The target is a regulator protein from Salmonella enterica, possibly a single domain of it.

Target sequence: MKESYIKIMSFLLKNKENKLAPAQTREIADAAGLSIYQARQHLEYLCAAGLVRKISSGRGRSACWRLIC

Starting minibinder: VSREAFERIVSRLRSIIERFEEMAREGSSAAAEALRLYRDSLARMERAAERGEFDEELFARGRNYVKFYRFFVQNQ

In silico complex, binder last:
């Protein structure tokens, strides 16, 4: 459980360092070894904690996420 | 943000990094990964403090990293 939060944040930091586009929830789930449902729960918690920002890509689009700088 | 409040967070981040270093030496891969995040936050805050720039966004980020550490430790 705690390891998956760290995996998510480390993945997002690596994305930021490589100047990649904000990561989709599915991409984060794959990187952290989580289901999409689990990844979303983790990301919502991190977002509420002020560590991650949710980026809407438009109505009906998958959410993207980035590490708060 | 006051210098005192900012430097309190810097001090707490230093202490947390020492704890993560101990945990990483004991084999925690999560602690080893966390070190990159926490060292980055600390370095940014230290550079800002050297310039007398007690940035509110850096302060808030540091406070959230302290809160996240408490969550991490309490759910061991």
């Amino acid at each position: 459980m705690k390891e998956s939060y760290i995996k998510i944040m480390s993945f997002l930091l690596k994305n930021k360092e490589n100047k990649l586009a904000p990561a989709q929830t599915r991409e984060i789930a794959d990187a952290a070894g989580l289901s999409i449902y689990q990844a979303r729960q983790h990301l919502e918690y991190l977002c509420a904690a002020g560590l991650v920002r949710k980026i809407s890509s438009g109505r009906g689009r998958s959410a993207c996420w980035r590490l708060i700088c | 943000v006051s210098r005192e409040a900012f430097e309190r967070i810097v001090s707490r981040l230093r202490s947390i990094i020492e704890r993560f270093e101990e945990m990483a030496r004991e084999g925690s891969s999560a602690a080893a990964e966390a070190l990159r995040l926490y060292r980055d936050s600390l370095a940014r805050m230290e550079r800002a403090a050297e310039r007398g720039e007690f940035d509110e966004e850096l302060f808030a980020r540091g406070r959230n990293y302290v809160k996240f550490y408490r969550f991490f430790v309490q759910n061991q």

All structures and binding outcomes described here are computed predictions, not measurements.

## Design 1

What does L37Q/R61T, written here as L37->Q/R61->T, do to the starting binder?

Predicted binding is about the same, so the starting design remains the current lead. Binder L37 rests against target L13, whereas Q37 hydrogen-bonds to the backbone of target S10. T61 trades a marginal contact with target C69 for packing on E17. These exchanges may simply balance out.

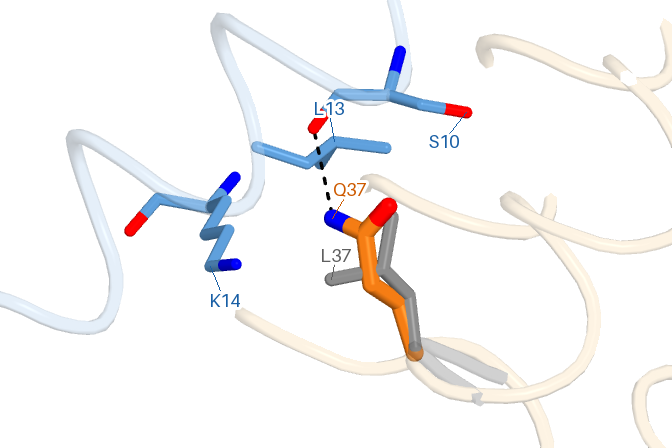
L37->Q near target S10, L13 and K14, with the old side chain gray, the new one orange and target residues blue. Only one of the repeated predictions is pictured each time, with dashes for its possible hydrogen bonds; some don't hold up in repeat predictions, and the text doesn't count them.

## Design 2

How does E33->D/R44->L/F71->L fare?

It is expected to bind about as well, and is not kept. Binder F71 contacts target Y5 and Y45, while L71 retains only Y45. The other substituted positions make little or no contact. The binder shifts and gains salt bridges to target K16 and E17, which may offset the lost packing.

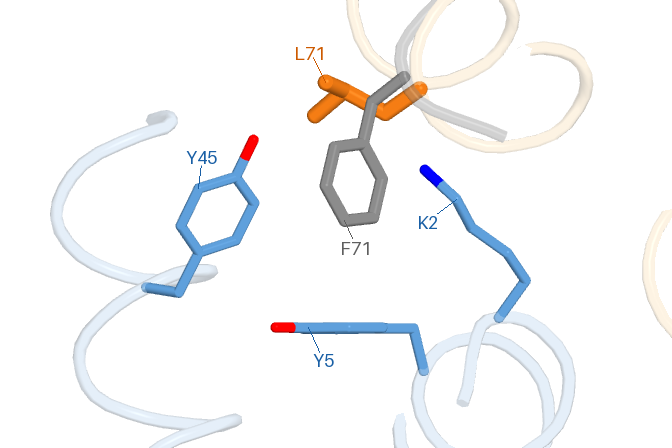
F71->L beside target K2, Y5 and Y45.

## Design 3

What follows from A34->F/R36->N/F71->V?

A weaker binder is expected, with no reliable placement on the target. Valine may be too short to reach target Y5 and Y45, or phenylalanine too bulky where binder A34 grazes target I6. The effects cannot be separated.

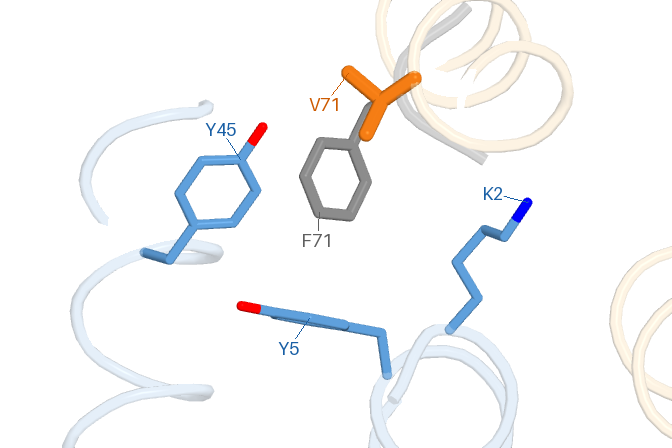
F71->V overlaid on the earlier pose, near target K2, Y5 and Y45.

## Design 4

And A34->Q alone?

This is also expected to be a weaker binder. The alanine lies just within reach of target I6, and with glutamine no convincing complex emerges. The position may have little room for a longer, polar side chain.

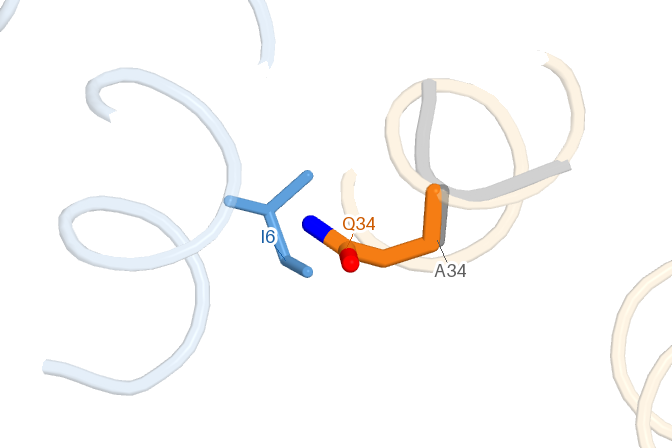
A34->Q overlaid on the earlier pose, near target I6.

## Design 5

What happens with S29->D/R61->W/Y65->D?

The prediction is a weaker binder whose position is uncertain. The original residues make little contact, so lost interactions explain little. Binder D29 might be repelled by nearby target E3.

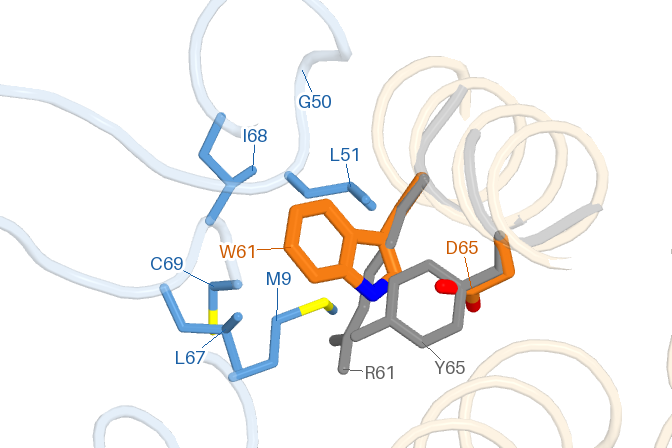
R61->W/Y65->D overlaid on the earlier pose, near target M9, L51 and C69.

## Design 6

Where does R61->I/N64->F lead?

It is expected to be a far stronger binder and becomes the current lead. Binder N64 only brushes target L51, but F64 settles against target M9, L51, L67 and C69, a nonpolar patch well suited to an aromatic ring. The pose shifts, and I61 lightly touches target L13 and K16. F64 is the likelier contributor, though neither substitution is tested alone.

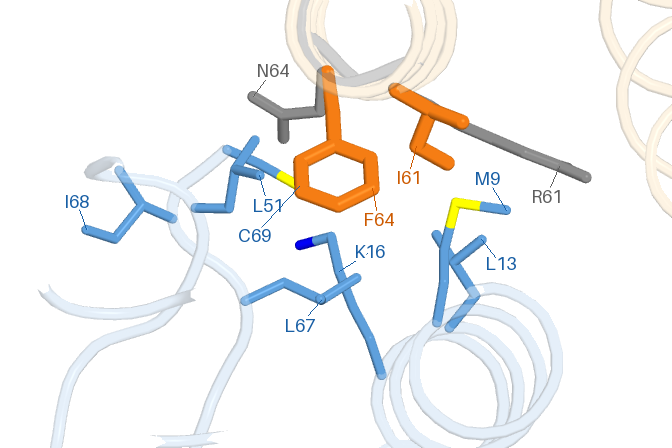
R61->I/N64->F among target M9, L13, K16, L51, L67 and C69.

## Design 7

How does S29->K/A30->N/F71->M compare with this lead?

A far weaker binder is expected. Binder F71 lies against target Y5, Y45, L46, A49 and L51, while M71 merely grazes A49. K29 loses the serine's hydrogen bond to target E3. New contacts, including a hydrogen bond from N30 to the backbone of target M1, apparently cannot compensate.

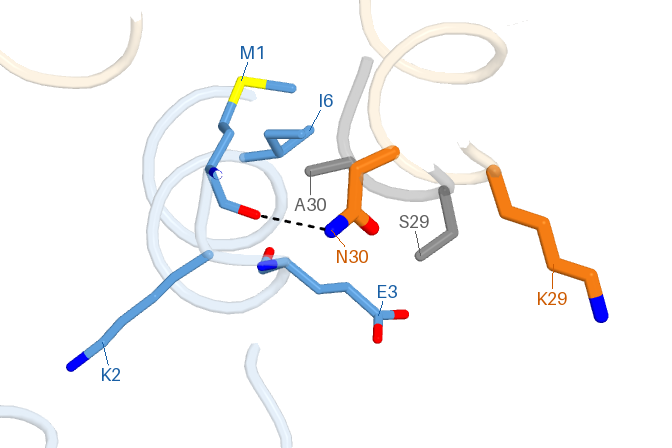
S29->K/A30->N beside target M1, K2, E3 and I6.

## Design 8

What is the effect of A30->G/E56->R/F64->S?

The design is expected to be a much weaker binder. Small, polar S64 gives up the ring's packing on the patch around target M9 and L51, plausibly the main cost. G30 also loses packing on target K2 and E3, and the pose shifts. Binder position 56 makes no lasting contact.

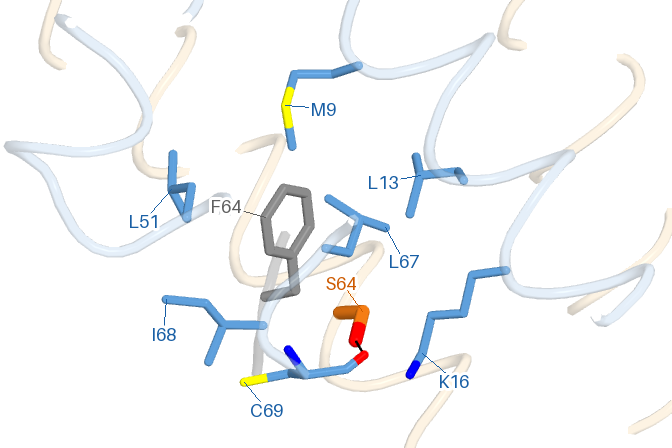
F64->S near target M9, L13, L51, L67 and C69.

## Design 9

What about A60->L/F64->Y?

This pair is expected to give a weaker binder. Y64 keeps the phenylalanine's contacts and adds a hydrogen bond to the backbone of target L51, while L60 loses the alanine's contact with target C69. The contacts do not clearly explain the result, though burying a hydroxyl may cost more than its bond returns.

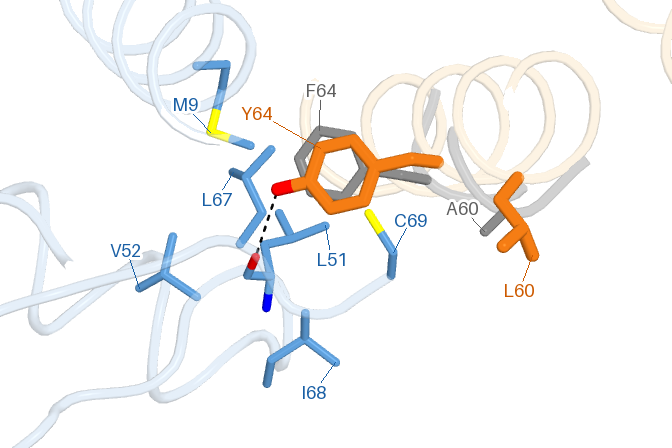
A60->L/F64->Y beside target M9, L51, I68 and C69.

## Design 10

How does the binder respond to A30->V/A60->G/F68->L?

It is expected to be a far weaker binder. Its F68 ring presses on target Y5, I6 and M9, whereas L68 only skims M9 and L51. G60 loosens the contact with target C69 and may destabilize its helix, and V30 loses target K2. Any of these could contribute.

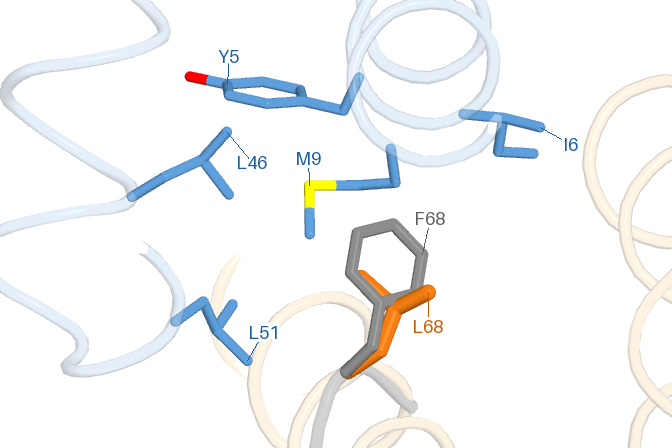
F68->L among target Y5, I6, M9, L46 and L51.

## Design 11

Does K67->R change anything?

Expected binding is essentially unchanged, and the current lead stays. Both side chains lie against target L51 and hydrogen-bond to the backbone of target G50. Arginine also bonds to the backbone of target I68, without evident benefit.

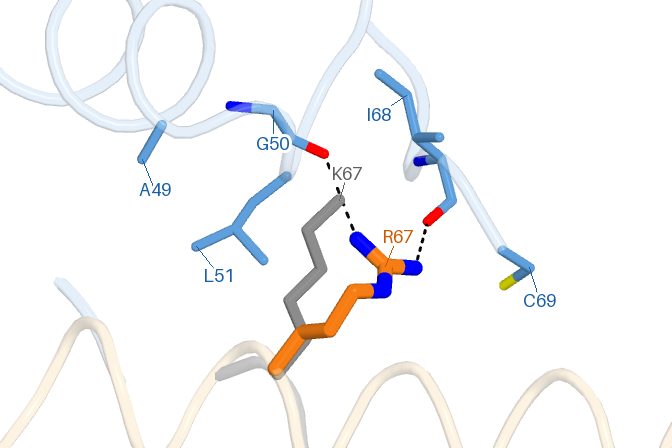
K67->R beside target G50, L51 and I68.

## Design 12

What does E33->L bring?

A stronger binder is expected, and it becomes the current lead. Binder E33 packs against target I6, while L33 only lightly meets E3, I6 and K7, so added packing does not explain the gain. Removing a negative charge near target E3 may help.

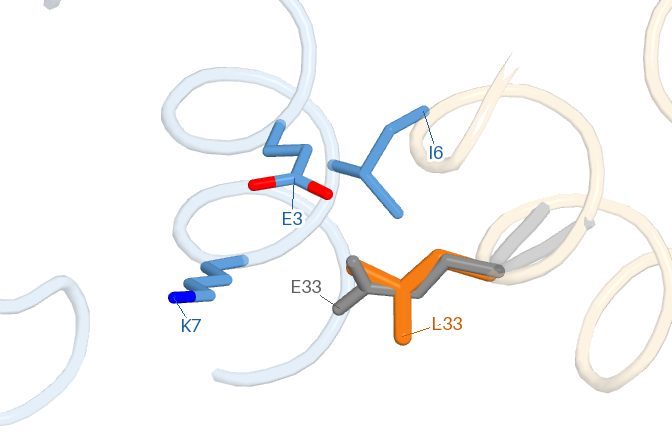
E33->L near target E3, I6 and K7.

## Design 13

How does F71->E/F72->D turn out?

It is expected to be a far weaker binder. E71 loses the ring's contacts around target Y5 and Y45, and D72 leaves target K2 and I6 for M1 as the binder adopts a different pose. Carboxylates probably suit this largely nonpolar surface poorly.

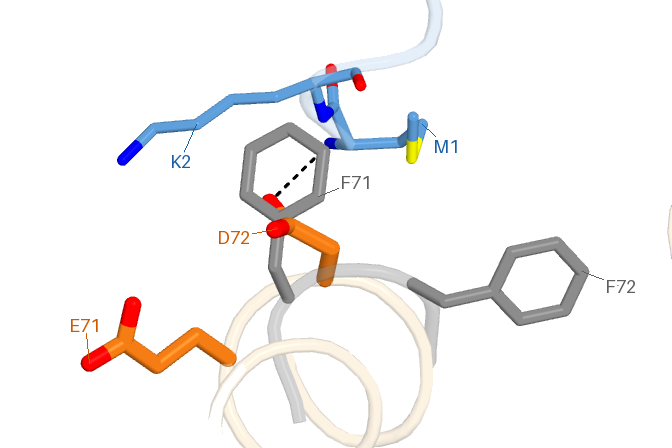
F71->E/F72->D near target M1 and K2.

## Design 14

What comes of E57->N/K67->L/F71->Q?

A much weaker binder is expected, and no dependable pose is found. In the current lead, binder E57 grazes target K16, K67 lies on target L51, and F71 covers the surface around target Y45. Losing that ring is a plausible cause, but it is not isolated.

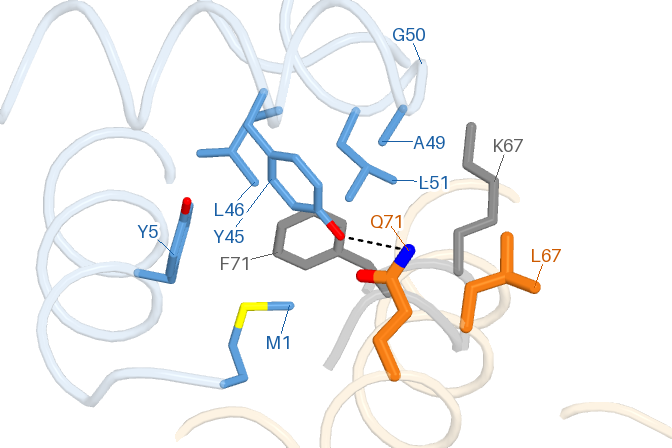
K67->L/F71->Q overlaid on the earlier pose, near target Y5, Y45 and L51.

## Design 15

What does F71->L do by itself?

It is expected to make a weaker binder. Leucine keeps target Y45, A49 and L51 and picks up M1, but loses Y5 and L46. Being hydrophobic seems insufficient without the ring's breadth. Design 2 tolerates this substitution, but with other changes and from a lead in which F71 is less engaged.

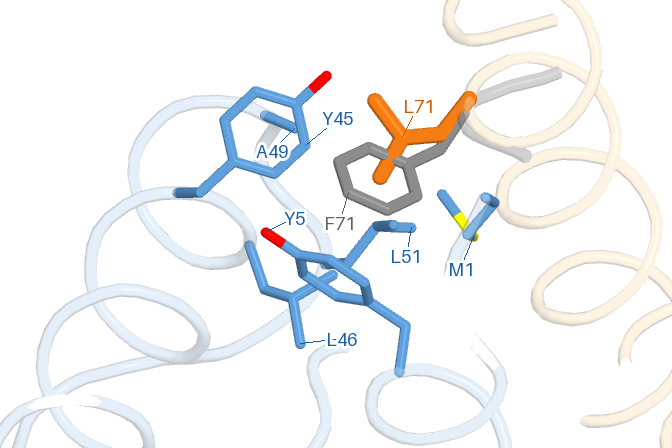
F71->L among target M1, Y5, Y45, L46, A49 and L51.

## Design 16

Where does S28->D/F64->Y/Y65->L land?

The expectation is a weaker binder. D28 gains a salt bridge to target K2, and Y64 again bonds to the backbone of target L51, but L65 loses the tyrosine's packing on target M9 and L13. Both designs containing Y64 fall behind, which casts suspicion on its hydroxyl without proving the case.

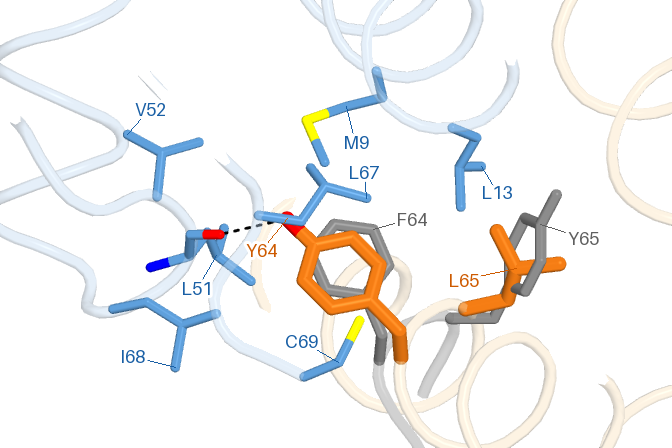
F64->Y/Y65->L near target M9, L13, L51 and C69.

## Design 17

What results from A48->L/A60->S/K67->R?

This is expected to be a stronger binder and becomes the current lead. Binder R67 keeps the lysine's contact with target L51 and adds hydrogen bonds to the backbone of target G50 and I68. S60 touches target C69 more lightly than alanine does, and L48 has no steady target contact. Since K67->R alone is neutral on an earlier lead, the gain cannot be assigned to it.

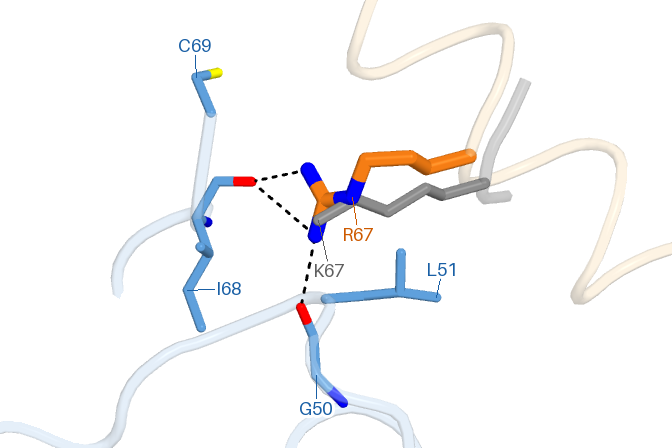
K67->R beside target G50, L51, I68 and C69.

## Design 18

How does E18->A/Y65->L compare?

Predicted binding holds level, and the substitutions are not kept. Binder position 18 is outside the interface. L65 gives up packing on target M9 and L13, but binder L37 now meets L13, perhaps compensating.

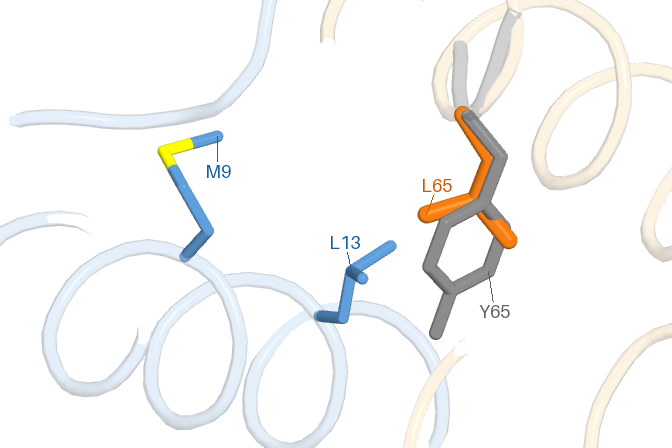
Y65->L near target M9 and L13.

## Design 19

What happens with R67->Y?

A weaker binder is expected. Tyrosine loses the hydrogen bonds to target G50 and I68 and scarcely reaches L51. These backbone groups probably suit a long, flexible hydrogen-bond donor better than a rigid ring.

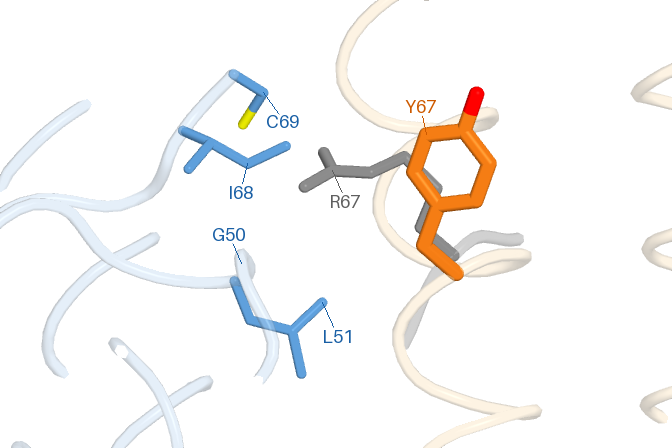
R67->Y beside target G50, L51, I68 and C69.

## The overall best

Design 17 comes out on top, carrying E33->L/A48->L/A60->S/R61->I/N64->F/K67->R. It is expected to be a far stronger binder than the starting design.

Final sequence: VSREAFERIVSRLRSIIERFEEMAREGSSAAALALRLYRDSLARMERLAERGEFDEELFSIGRFYVRFYRFFVQNQ

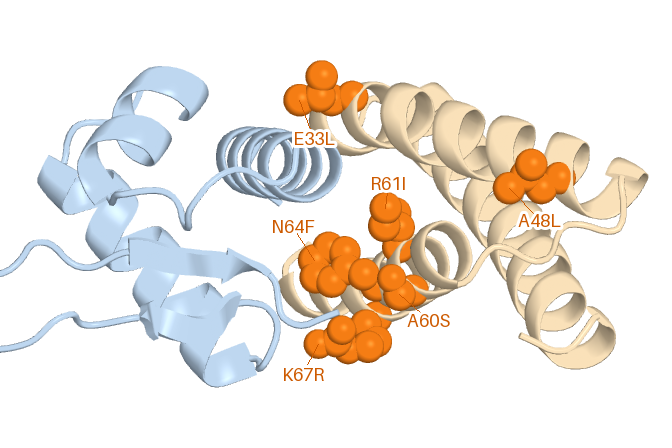
The final complex, with the target pale blue, the binder pale orange and side chains that differ from the start as orange spheres.

## What does this target want?

The predictions favor an aromatic face on the binder's third helix. F64 covers target M9, L51, L67 and C69, F68 meets target Y5, I6 and M9, and F71 spans the surface around target Y5 and Y45. F72 extends this face to target M1 and I6.

Around that core, they favor arginine or lysine at binder position 67, within reach of the target backbone at G50. On the binder's second helix, they prefer leucine to glutamate at 33 and a small residue at 34, while S29 supplies a hydrogen bond to target E3.

Designs that put smaller, polar or acidic residues in place of the core phenylalanines are generally predicted to bind more weakly, as are those with tyrosine at binder position 64 or 67. Extra hydrogen bonds or salt bridges do not by themselves ensure a better prediction.